# Substitutions in a minibinder against an AraC effector-binding domain

Target, an AraC effector-binding domain-containing protein from Pseudomonadota: MNVSQLEGFEVAGFFVRTTNADEMNATNAKIGGLWERFYIEALPKLGESSKVYGLYTNYDSDVSGAYDVFACASNLSSDSLPQLISTKIESGKYLTFSAKGEMPQVVIDLWGEVWRYFDAEDCPHSRAYTTDFEFYKGHDEVEISIALK

Starting binder, 75 residues in three helices: MSEEKEKLIKELVEEAKRKVEKIVEEMGGSEEILEEALEEIDRYEEIVKKVKNRDYIYTFFWFVLWKLMRKIENQ

Modelled complex:
């Protein structure tokens, strides 16, 4: 994992508002349907240079509150699909975790690593709860970047 | 669509179908559940043919398989 300063950039996609509690309940979970919509409607419209992200933003509070989650991409114009929403990965300091492995399990396991890191009693970092994101670098490689205070 | 991309999609579709067949068999699922899952894979194949970046072709099929596995397990 690595700490870095990132310049913000625009992304576009679809979003839902949810909670971690809802996502732990299969009947209330929304993130799977969100990604299905993105893959069906948006993914075929991406150009070669577009990159896919999962973005967590507009937090009410911390991990216990509601937030928006976007399935989204860079270099995707809202003109391509009328219902796309433009948003931004914010400039700031980030802690980036990375893994290689089979999708989607590698992403699930990587989030587990993130949660364990920030739950540690002696964790040297605090989450800002600005924007956090998954970056799908390749077919078997993902990064999770967590905004730091 | 390039010959290489067409071959990749065909291979991923066949692998997804084999995995779905195996999981439905292992869980004692009905023929109706299997038929629905196979039809969904075919529908997704037509969509993915429009996807340009090959890494996201793989990601798409892994997501589809994961979704189908969850649906079958929750039957």
């Amino acid at each position: 994992m690595n700490v870095s300063q990132l310049e913000g950039f625009e992304v576009a996609g679809f979003f839902v508002r949810t909670t971690n509690a809802d996502e732990m309940n299969a009947t209330n979970a929304k993130i799977g349907g969100l990604w299905e919509r993105f893959y069906i409607e948006a993914l075929p419209k991406l150009g070669e240079s577009s990159k896919v992200y999962g973005l967590y933003t507009n937090y009410d509070s911390d991990v216990s509150g509601a937030y928006d989650v976007f399935a989204c991409a860079s270099n995707l114009s809202s003109d391509s699909l009328p219902q796309l929403i433009s948003t931004k990965i914010e400039s700031g300091k980030y802690l980036t975790f990375s893994a290689k492995g089979e999708m989607p399990q590698v992403v699930i396991d990587l989030w587990g690593e993130v949660w364990r890191y920030f739950d540690a009693e002696d964790c040297p970092h605090s989450r800002a709860y600005t924007t956090d994101f998954e970056f799908y670098k390749g077919h078997d490689e993902v990064e999770i970047s967590i905004a730091l205070k | 669509m390039s010959e290489e991309k067409e071959k990749l999609i065909k291979e991923l579709v066949e692998e997804a179908k084999r995995k779905v067949e195996k999981i439905v068999e292992e869980m004692g699922g009905s023929e109706e559940i299997l038929e629905e899952a196979l039809e969904e894979i075919d529908r997704y194949e037509e969509i993915v043919k429009k996807v340009k970046n090959r890494d996201y072709i793989y990601t798409f099929f892994w997501f589809v398989l994961w979704k189908l596995m969850r649906k079958i397990e929750n039957q």

The site centred on a target helix bearing Gly32, Trp35, Glu36, Tyr39, Ile40, Leu43 and Pro44, which met binder helices 2 and 3. Helix 3 also reached target strand residues Val52 and Tyr136, along with His139, Met103 and Pro104. All structures and binding effects described here were computed, not measured.

Each mutant was built on the running best and compared with it. Substitutions always refer to the binder.

## K50L

Binder Lys50, late in helix 2, rested against target Pro44. With leucine there, predicted affinity was essentially unchanged. Leu50 kept the contact, and binder Asn53 gained a hydrogen bond to the backbone of target Glu48. The proline seemed to accept either aliphatic chain, and the starting design remained the running best.

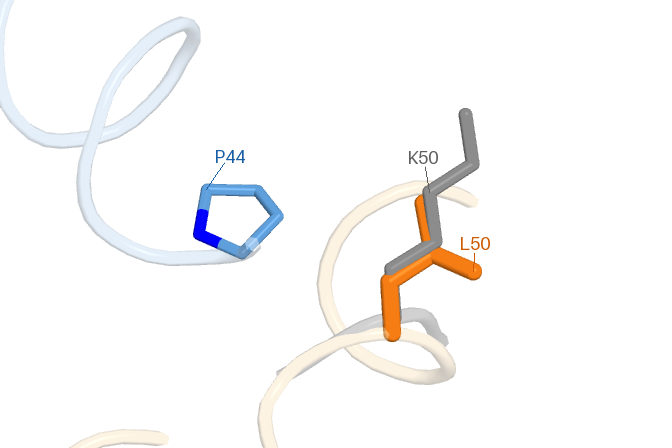
K50L beside target Pro44, with the old side chain gray, the new one orange and target residues blue. The close-ups each come from a single predicted structure, whose polar contacts are dashed; a bond that most other predictions lack is treated as absent in the text.

## V51L

Binder Val51, in the loop before helix 3, touched target Leu43. Lengthening it to leucine made predicted affinity fall sharply, and no reliable complex emerged. The loop may need a short or beta-branched residue, though there were no contacts to confirm this.

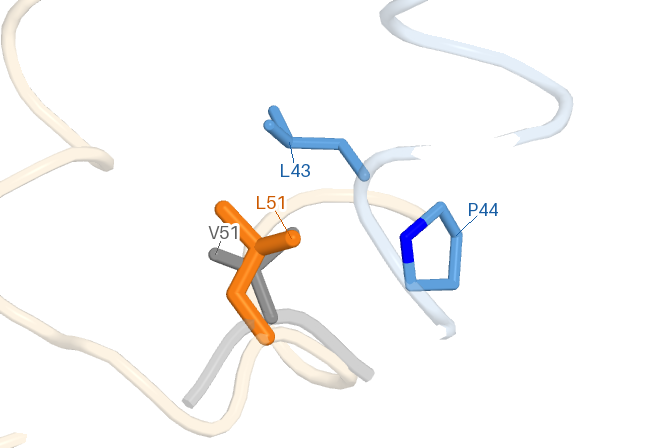
V51L with target Leu43 and Pro44.

## I47T/D55H/F60Y/N74H

Binder Ile47 lay on target Ile40, and binder Phe60 on target Tyr39 and Leu43. Binder Asp55 met target Gly138 and His139, hydrogen-bonding to the latter's backbone, while binder Asn74 grazed target Ala26. The mutant was predicted to bind far worse. Its placement was uncertain, so the loss could not be traced to one substitution.

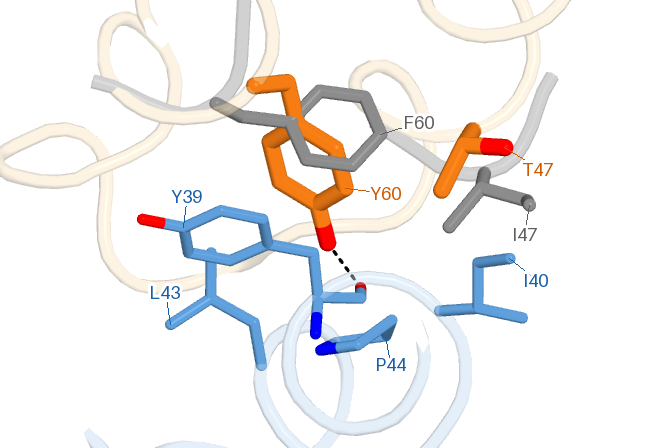
F60Y and I47T with target Tyr39, Ile40, Leu43 and Pro44.

## T59N

In helix 3, binder Thr59 leaned on target Tyr39. Predicted affinity rose with asparagine, and this mutant became the running best. Asn59 kept the packing and added a hydrogen bond to the same tyrosine, probably because its amide reached farther than the threonine hydroxyl.

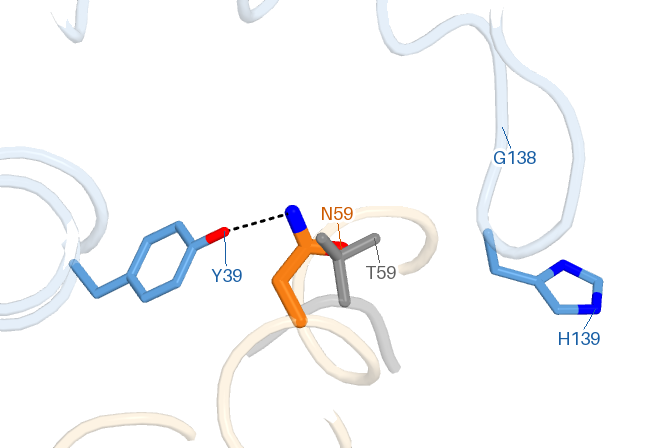
T59N with target Tyr39, Gly138 and His139.

## K50R

Binder Lys50 now only brushed target Pro44. Arginine left predicted affinity about level and was not kept. Arg50 sat more firmly against the proline, but that contact apparently counted for little.

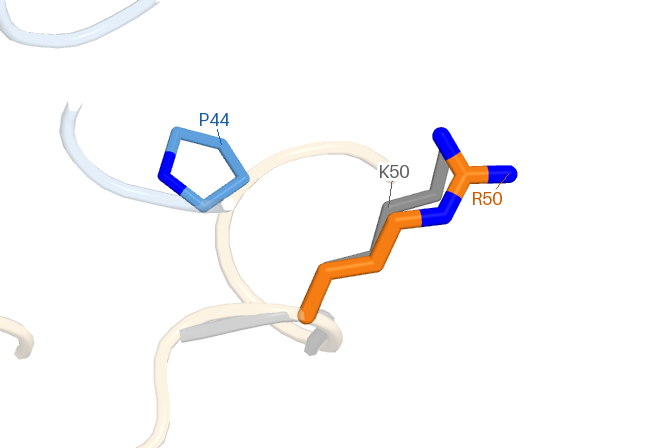
K50R next to target Pro44.

## Y56D/F60Y/F63V/N74G

Binder Tyr56 nestled among target Leu43, Lys51 and Val52 and hydrogen-bonded to the target backbone at Val52 and Tyr136. Binder Phe60 covered target Tyr39 and Leu43, binder Phe63 spanned target Gly32, Trp35, Glu36 and Tyr39, and binder Asn74 skimmed target Ala26. Predicted affinity decreased greatly.

Asp56 reached only target Gly138, Val63 only target Tyr39, and Gly74 nothing consistently, while Tyr60 lay on target Glu36 and Tyr39. Losing the rings at 56 and 63 probably outweighed new contacts between binder Arg54 and the target loop around Gly47.

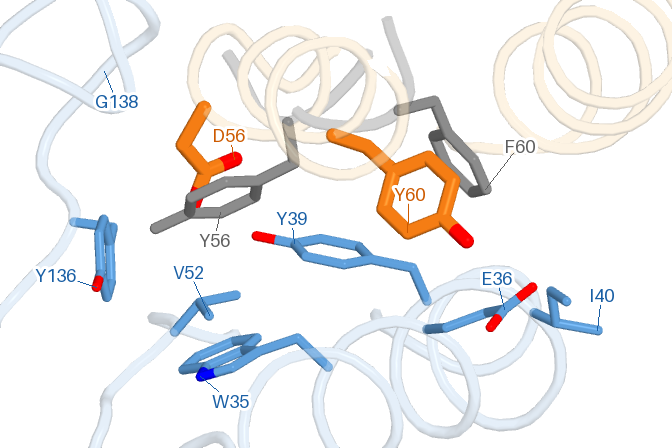
Y56D and F60Y with target Glu36, Tyr39, Val52, Tyr136 and Gly138.

## E40K/V51I/K52R/Y56H

Binder Glu40 sat near the like-charged target Glu36. Binder Val51 touched target Leu43 and Pro44, binder Lys52 grazed the target loop beyond them, and binder Tyr56 bridged the target strands. This combination was predicted to bind worse.

Lys40 found no steady partner, Ile51 kept valine's contacts, and Arg52 bonded to the backbone of target Leu46. His56 bonded to the backbone of target Ser50 instead of the strands, and binder Phe60 left target Leu43. That rearrangement may have contributed, but no substitution was isolated here.

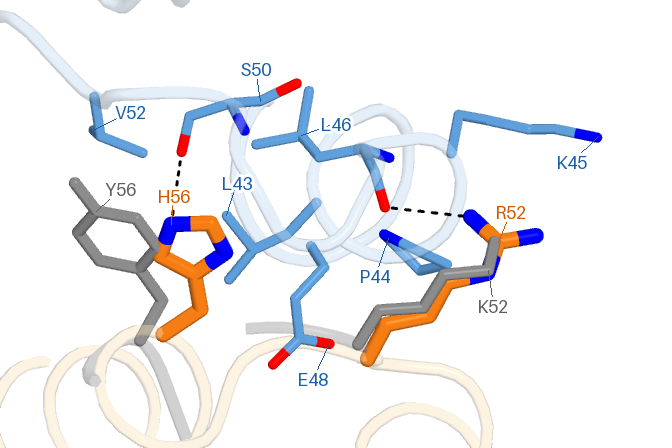
Y56H and K52R with target Leu43, Leu46, Ser50 and Val52.

## Y44F/K50E/F60M/W62G

Binder Tyr44 hydrogen-bonded to target Glu36 and lay against target Ile40, while binder Lys50 brushed target Pro44. Binder Phe60 covered target Tyr39 and Leu43, and binder Trp62 covered target Met103 and Pro104. Predicted affinity increased, and all four substitutions joined T59N in the running best.

Phe44 stayed on target Ile40, Glu50 met target Pro44, and Met60 held target Tyr39. Gly62 made little contact, but binder Asn59 now reached target Met103 and binder Trp66 reached target Ile108. Removing the indole may have let helix 3 settle closer, although binder Glu15 also approached the like-charged target Glu102.

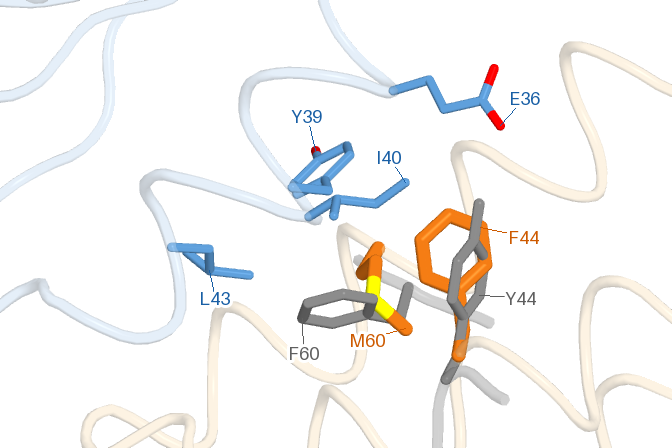
Y44F and F60M with target Glu36, Tyr39, Ile40 and Leu43.

## E50I/N53H/F63Y/L65F

Binder Glu50 touched target Pro44, and binder Asn53 skimmed target Glu48 and Ser50. Binder Phe63 lay across the central target helix, and binder Leu65 met target Pro104. Predicted affinity fell steeply.

Tyr63 bonded to the backbone of target Gly32 but lost target Trp35. Phe65 had no steady contact, and binder Arg70 and Asn74 released target Glu23 and Ala26. Ile50 kept the proline and His53 engaged the target loop, so the cost plausibly came from disturbing the far half of helix 3.

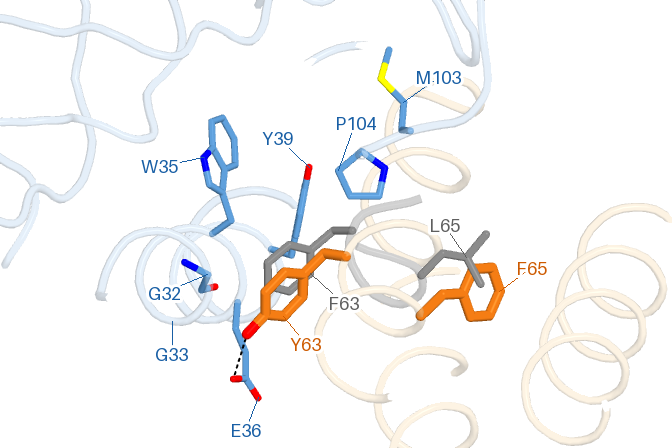
F63Y and L65F with target Gly32, Trp35, Glu36, Tyr39 and Pro104.

## F44L/M60P/G62W/M69K

Binder Phe44 and Met60 contacted target Ile40 and Tyr39, respectively, while binder Gly62 and Met69 hovered near target Pro104. The result was a decrease in predicted affinity. Leu44 and Lys69 lacked steady contacts, Pro60 touched target Tyr39 and Leu43, and Trp62 returned to target Met103 and Pro104. Proline strain in the helix, restored bulk at 62 or lost packing at 44 could each have mattered.

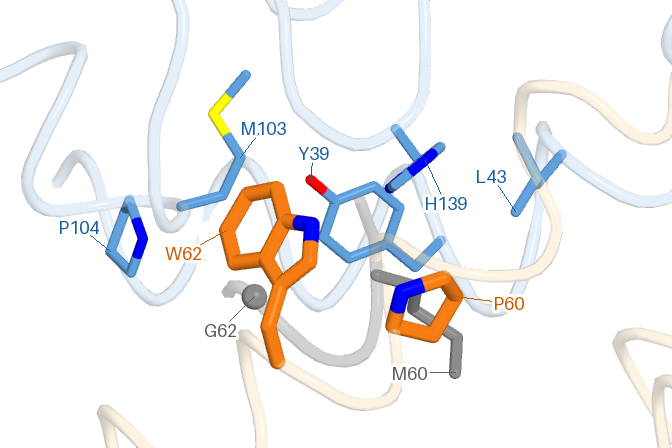
G62W and M60P with target Tyr39, Leu43, Met103 and Pro104.

## E21R

Binder Glu21, in helix 1, had no lasting contact with the target. Reversing its charge made no real difference to predicted affinity. Arg21 also stayed clear of the interface and was not carried forward.

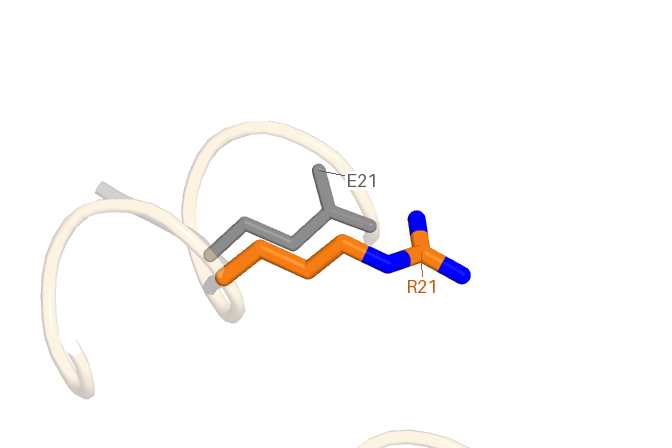
E21R, with no target residue near enough to draw.

## I47V/F63N/W66M/N74V

Binder Ile47 touched target Ile40 and Pro44, and binder Phe63 covered the patch around target Trp35. Binder Trp66 spanned target Gly32, Pro104 and Ile108, and binder Asn74 met target Ala26. The mutant was predicted to bind much worse.

Val47 and Val74 preserved their contacts. Asn63 bonded to the backbone of target Gly32 but packed only against target Tyr39, Met66 retained only target Pro104, and binder Tyr56 lost target Tyr136. A new salt bridge from binder Arg43 to target Glu36 apparently could not replace the aromatic surface.

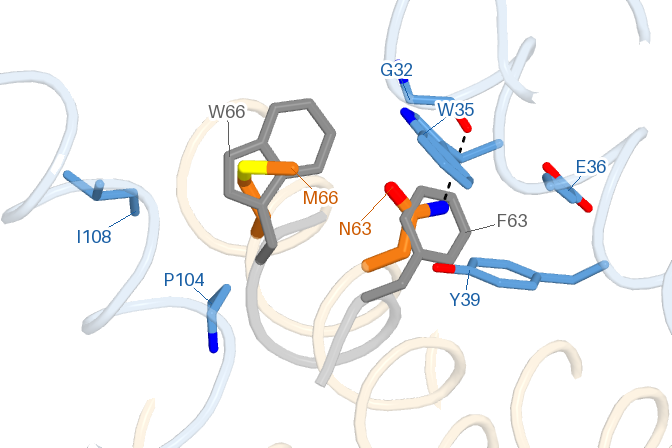
F63N and W66M with target Gly32, Trp35, Tyr39, Pro104 and Ile108.

## Y56H

Binder Tyr56 lay against target Leu43, Val52 and Tyr136, bonding to the backbone at Val52 and Tyr136. With histidine, predicted affinity held about steady, and the running best kept tyrosine.

His56 touched target Leu43, Leu46, Ser50 and Val52 and bonded to the Ser50 backbone, while binder Lys52 and Asn53 engaged target Gly47 and Glu48. These loop contacts seemed to compensate, suggesting that Y56H alone did not explain the loss in E40K/V51I/K52R/Y56H.

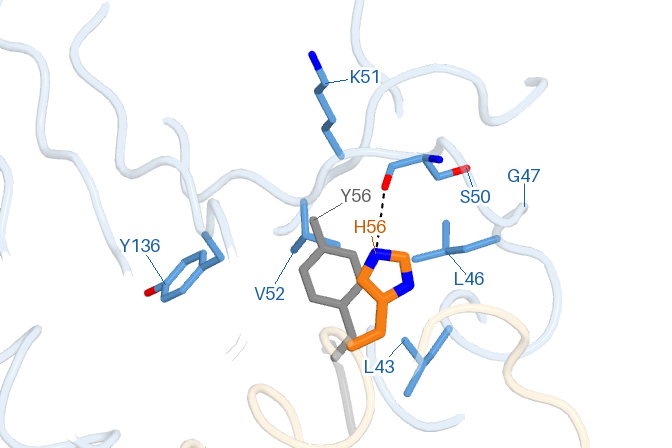
Y56H with target Leu43, Leu46, Ser50, Val52 and Tyr136.

## E40R/I47L/Y58L/L65I

Binder Glu40 faced target Glu36, and binder Ile47 touched target Ile40 and Pro44. Binder Tyr58 and Leu65 rested on target His139 and Pro104, respectively. Predicted affinity fell.

Arg40 formed a salt bridge with target Glu36, and Leu58 and Ile65 kept their partners. However, Leu47 lost target Pro44, binder Phe44 lost target Ile40, and binder Asn59 lost target Met103. Looser packing may have outweighed the better charge pairing.

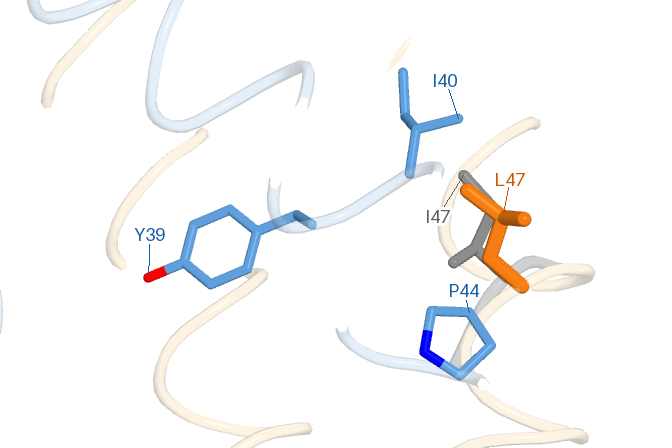
I47L with target Tyr39, Ile40 and Pro44.

## F44V/K52N/D55I/K67N

Binder Phe44 touched target Ile40, binder Lys52 grazed the target loop, binder Asp55 bonded to the backbone of target His139, and binder Lys67 paired with target Glu36. A large decrease in predicted affinity followed, with no dependable binding geometry. Isoleucine's side chain cannot hydrogen-bond and asparagine cannot form a salt bridge, so lost polar anchoring was a plausible cause.

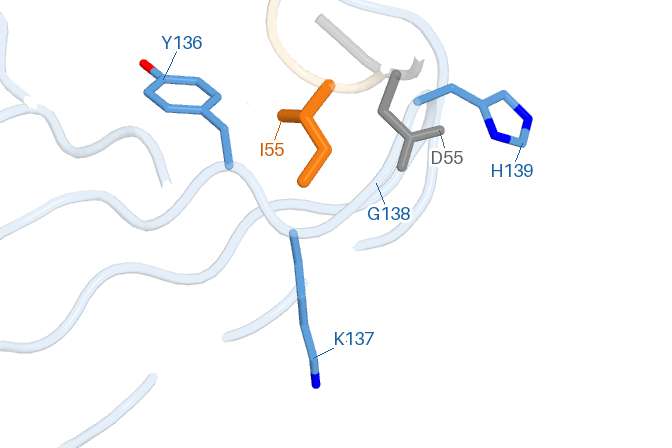
D55I with target Tyr136, Lys137, Gly138 and His139.

## G62F

Binder Gly62 scarcely reached target Met103 and Pro104. The phenylalanine mutant was predicted to bind worse. Phe62 contacted target Met103 while binder Asn59 lost it, and binder Asp55 gained a hydrogen bond to target His139. Together with the mutants containing W62G and G62W, this suggested that a large ring here hindered the seating of helix 3.

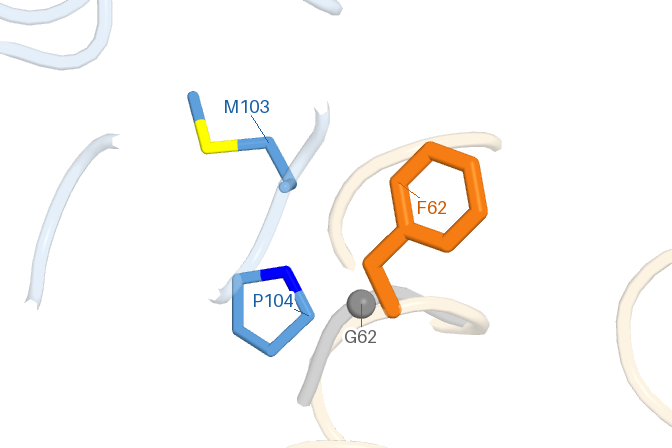
G62F with target Met103 and Pro104.

## E40P/Y56S/F63D/M69E

Binder Glu40 and Phe63 both lay by target Glu36, binder Tyr56 held the target strands, and binder Met69 skimmed target Pro104, Gln105 and Ile108. Predicted affinity fell heavily, and the binder could not be placed with confidence. Likely liabilities included the missing rings, a proline within helix 2 and a new carboxylate beside target Glu36.

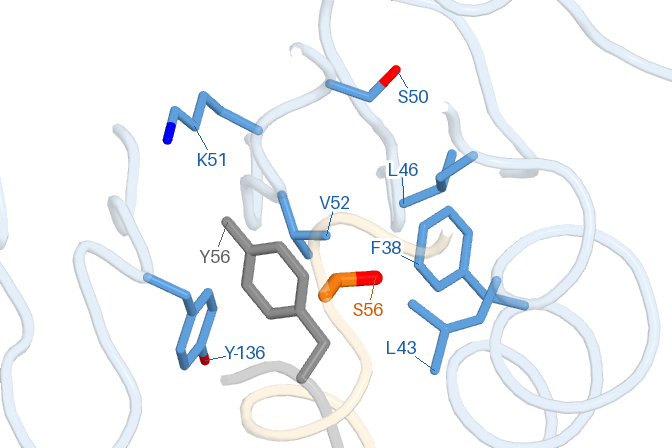
Y56S, overlaid on the earlier design's pose, with target Leu43, Val52 and Tyr136.

## A37S

Binder Ala37, in helix 2, made no stable target contact. Serine was predicted to bind about equally well and was not adopted. It made no stable contact either, which probably explained the indifference.

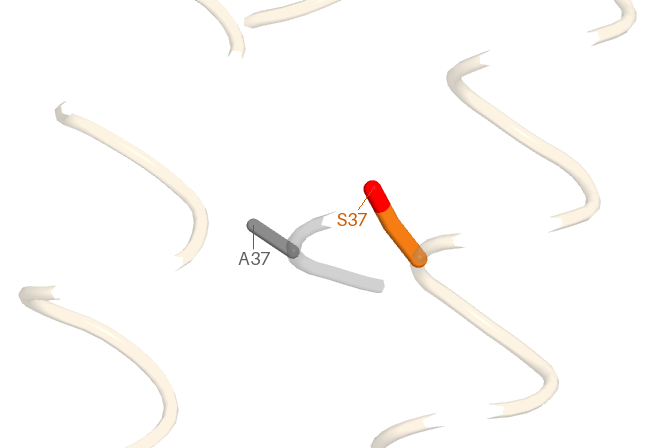
A37S, with no target residue within drawing range.

## D55Q/K67H/R70K/N74Y

Binder Asp55 and Arg70 bonded to the backbones of target His139 and Glu23, respectively. Binder Lys67 formed a salt bridge with target Glu36, and binder Asn74 touched target Ala26. Predicted affinity decreased sharply, leaving no trustworthy model of the complex. Altering reach and charge along helix 3 may have broken several polar links together.

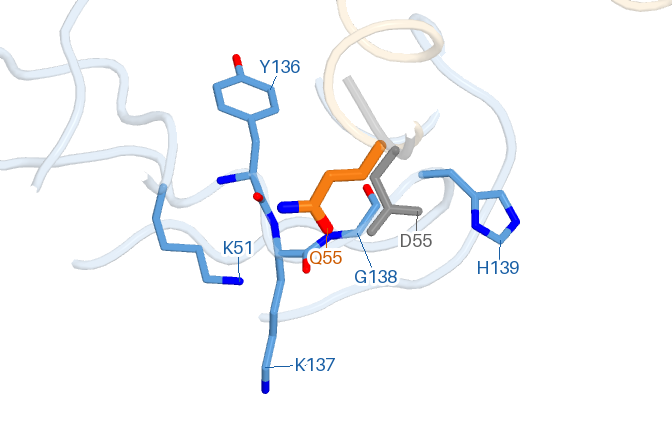
D55Q, overlaid on the earlier design's pose, with target Lys51, Gly138 and His139.

## Y44F/K50E/T59N/F60M/W62G

The overall best carried these five substitutions: MSEEKEKLIKELVEEAKRKVEKIVEEMGGSEEILEEALEEIDRFEEIVKEVKNRDYIYNMFGFVLWKLMRKIENQ

It was predicted to bind far better than the starting design, and its interface was modelled with confidence.

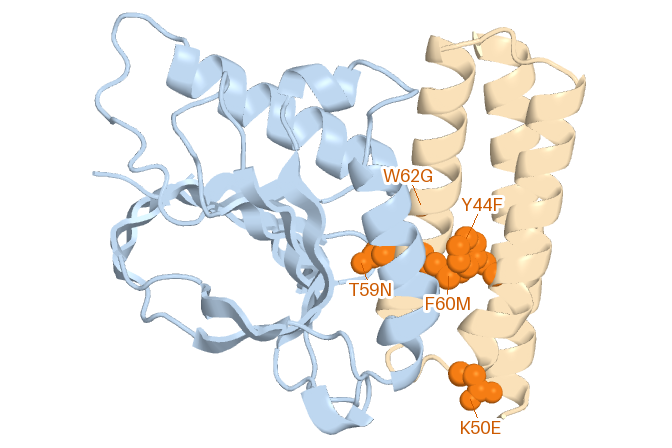
The final complex, with the target pale blue, the binder pale orange and side chains that differ from the start as orange spheres.

## What the predictions favored for this target

Binder helix 3 carried most of the interface. The predictions favored phenylalanine at 63 over target Gly32, Trp35 and Tyr39, and tryptophan at 66 against target Pro104 and Ile108, though both were changed only in combinations. Position 56 suited a ring able to hydrogen-bond to the target backbone, either tyrosine or histidine. Asparagine at 59 gave the only isolated gain, and glycine at 62 fared better than an aromatic residue.

Around that core, the favored binder kept hydrophobic Phe44, Ile47, Val51 and Met60 against the target surface from Tyr39 to Pro44. It also kept Asp55, Lys67 and Arg70 as polar links to target His139, Glu36 and Glu23. Every mutant that replaced binder Asp55 lost its reliable placement, although each had other substitutions too. Binder positions 21, 37 and 50 tolerated the single changes tried.

The predictions argued against leucine at 51 and bulk at 62. Less directly, they disfavored prolines within the helices, small or polar replacements at 63, and new salt bridges gained at the expense of hydrophobic packing.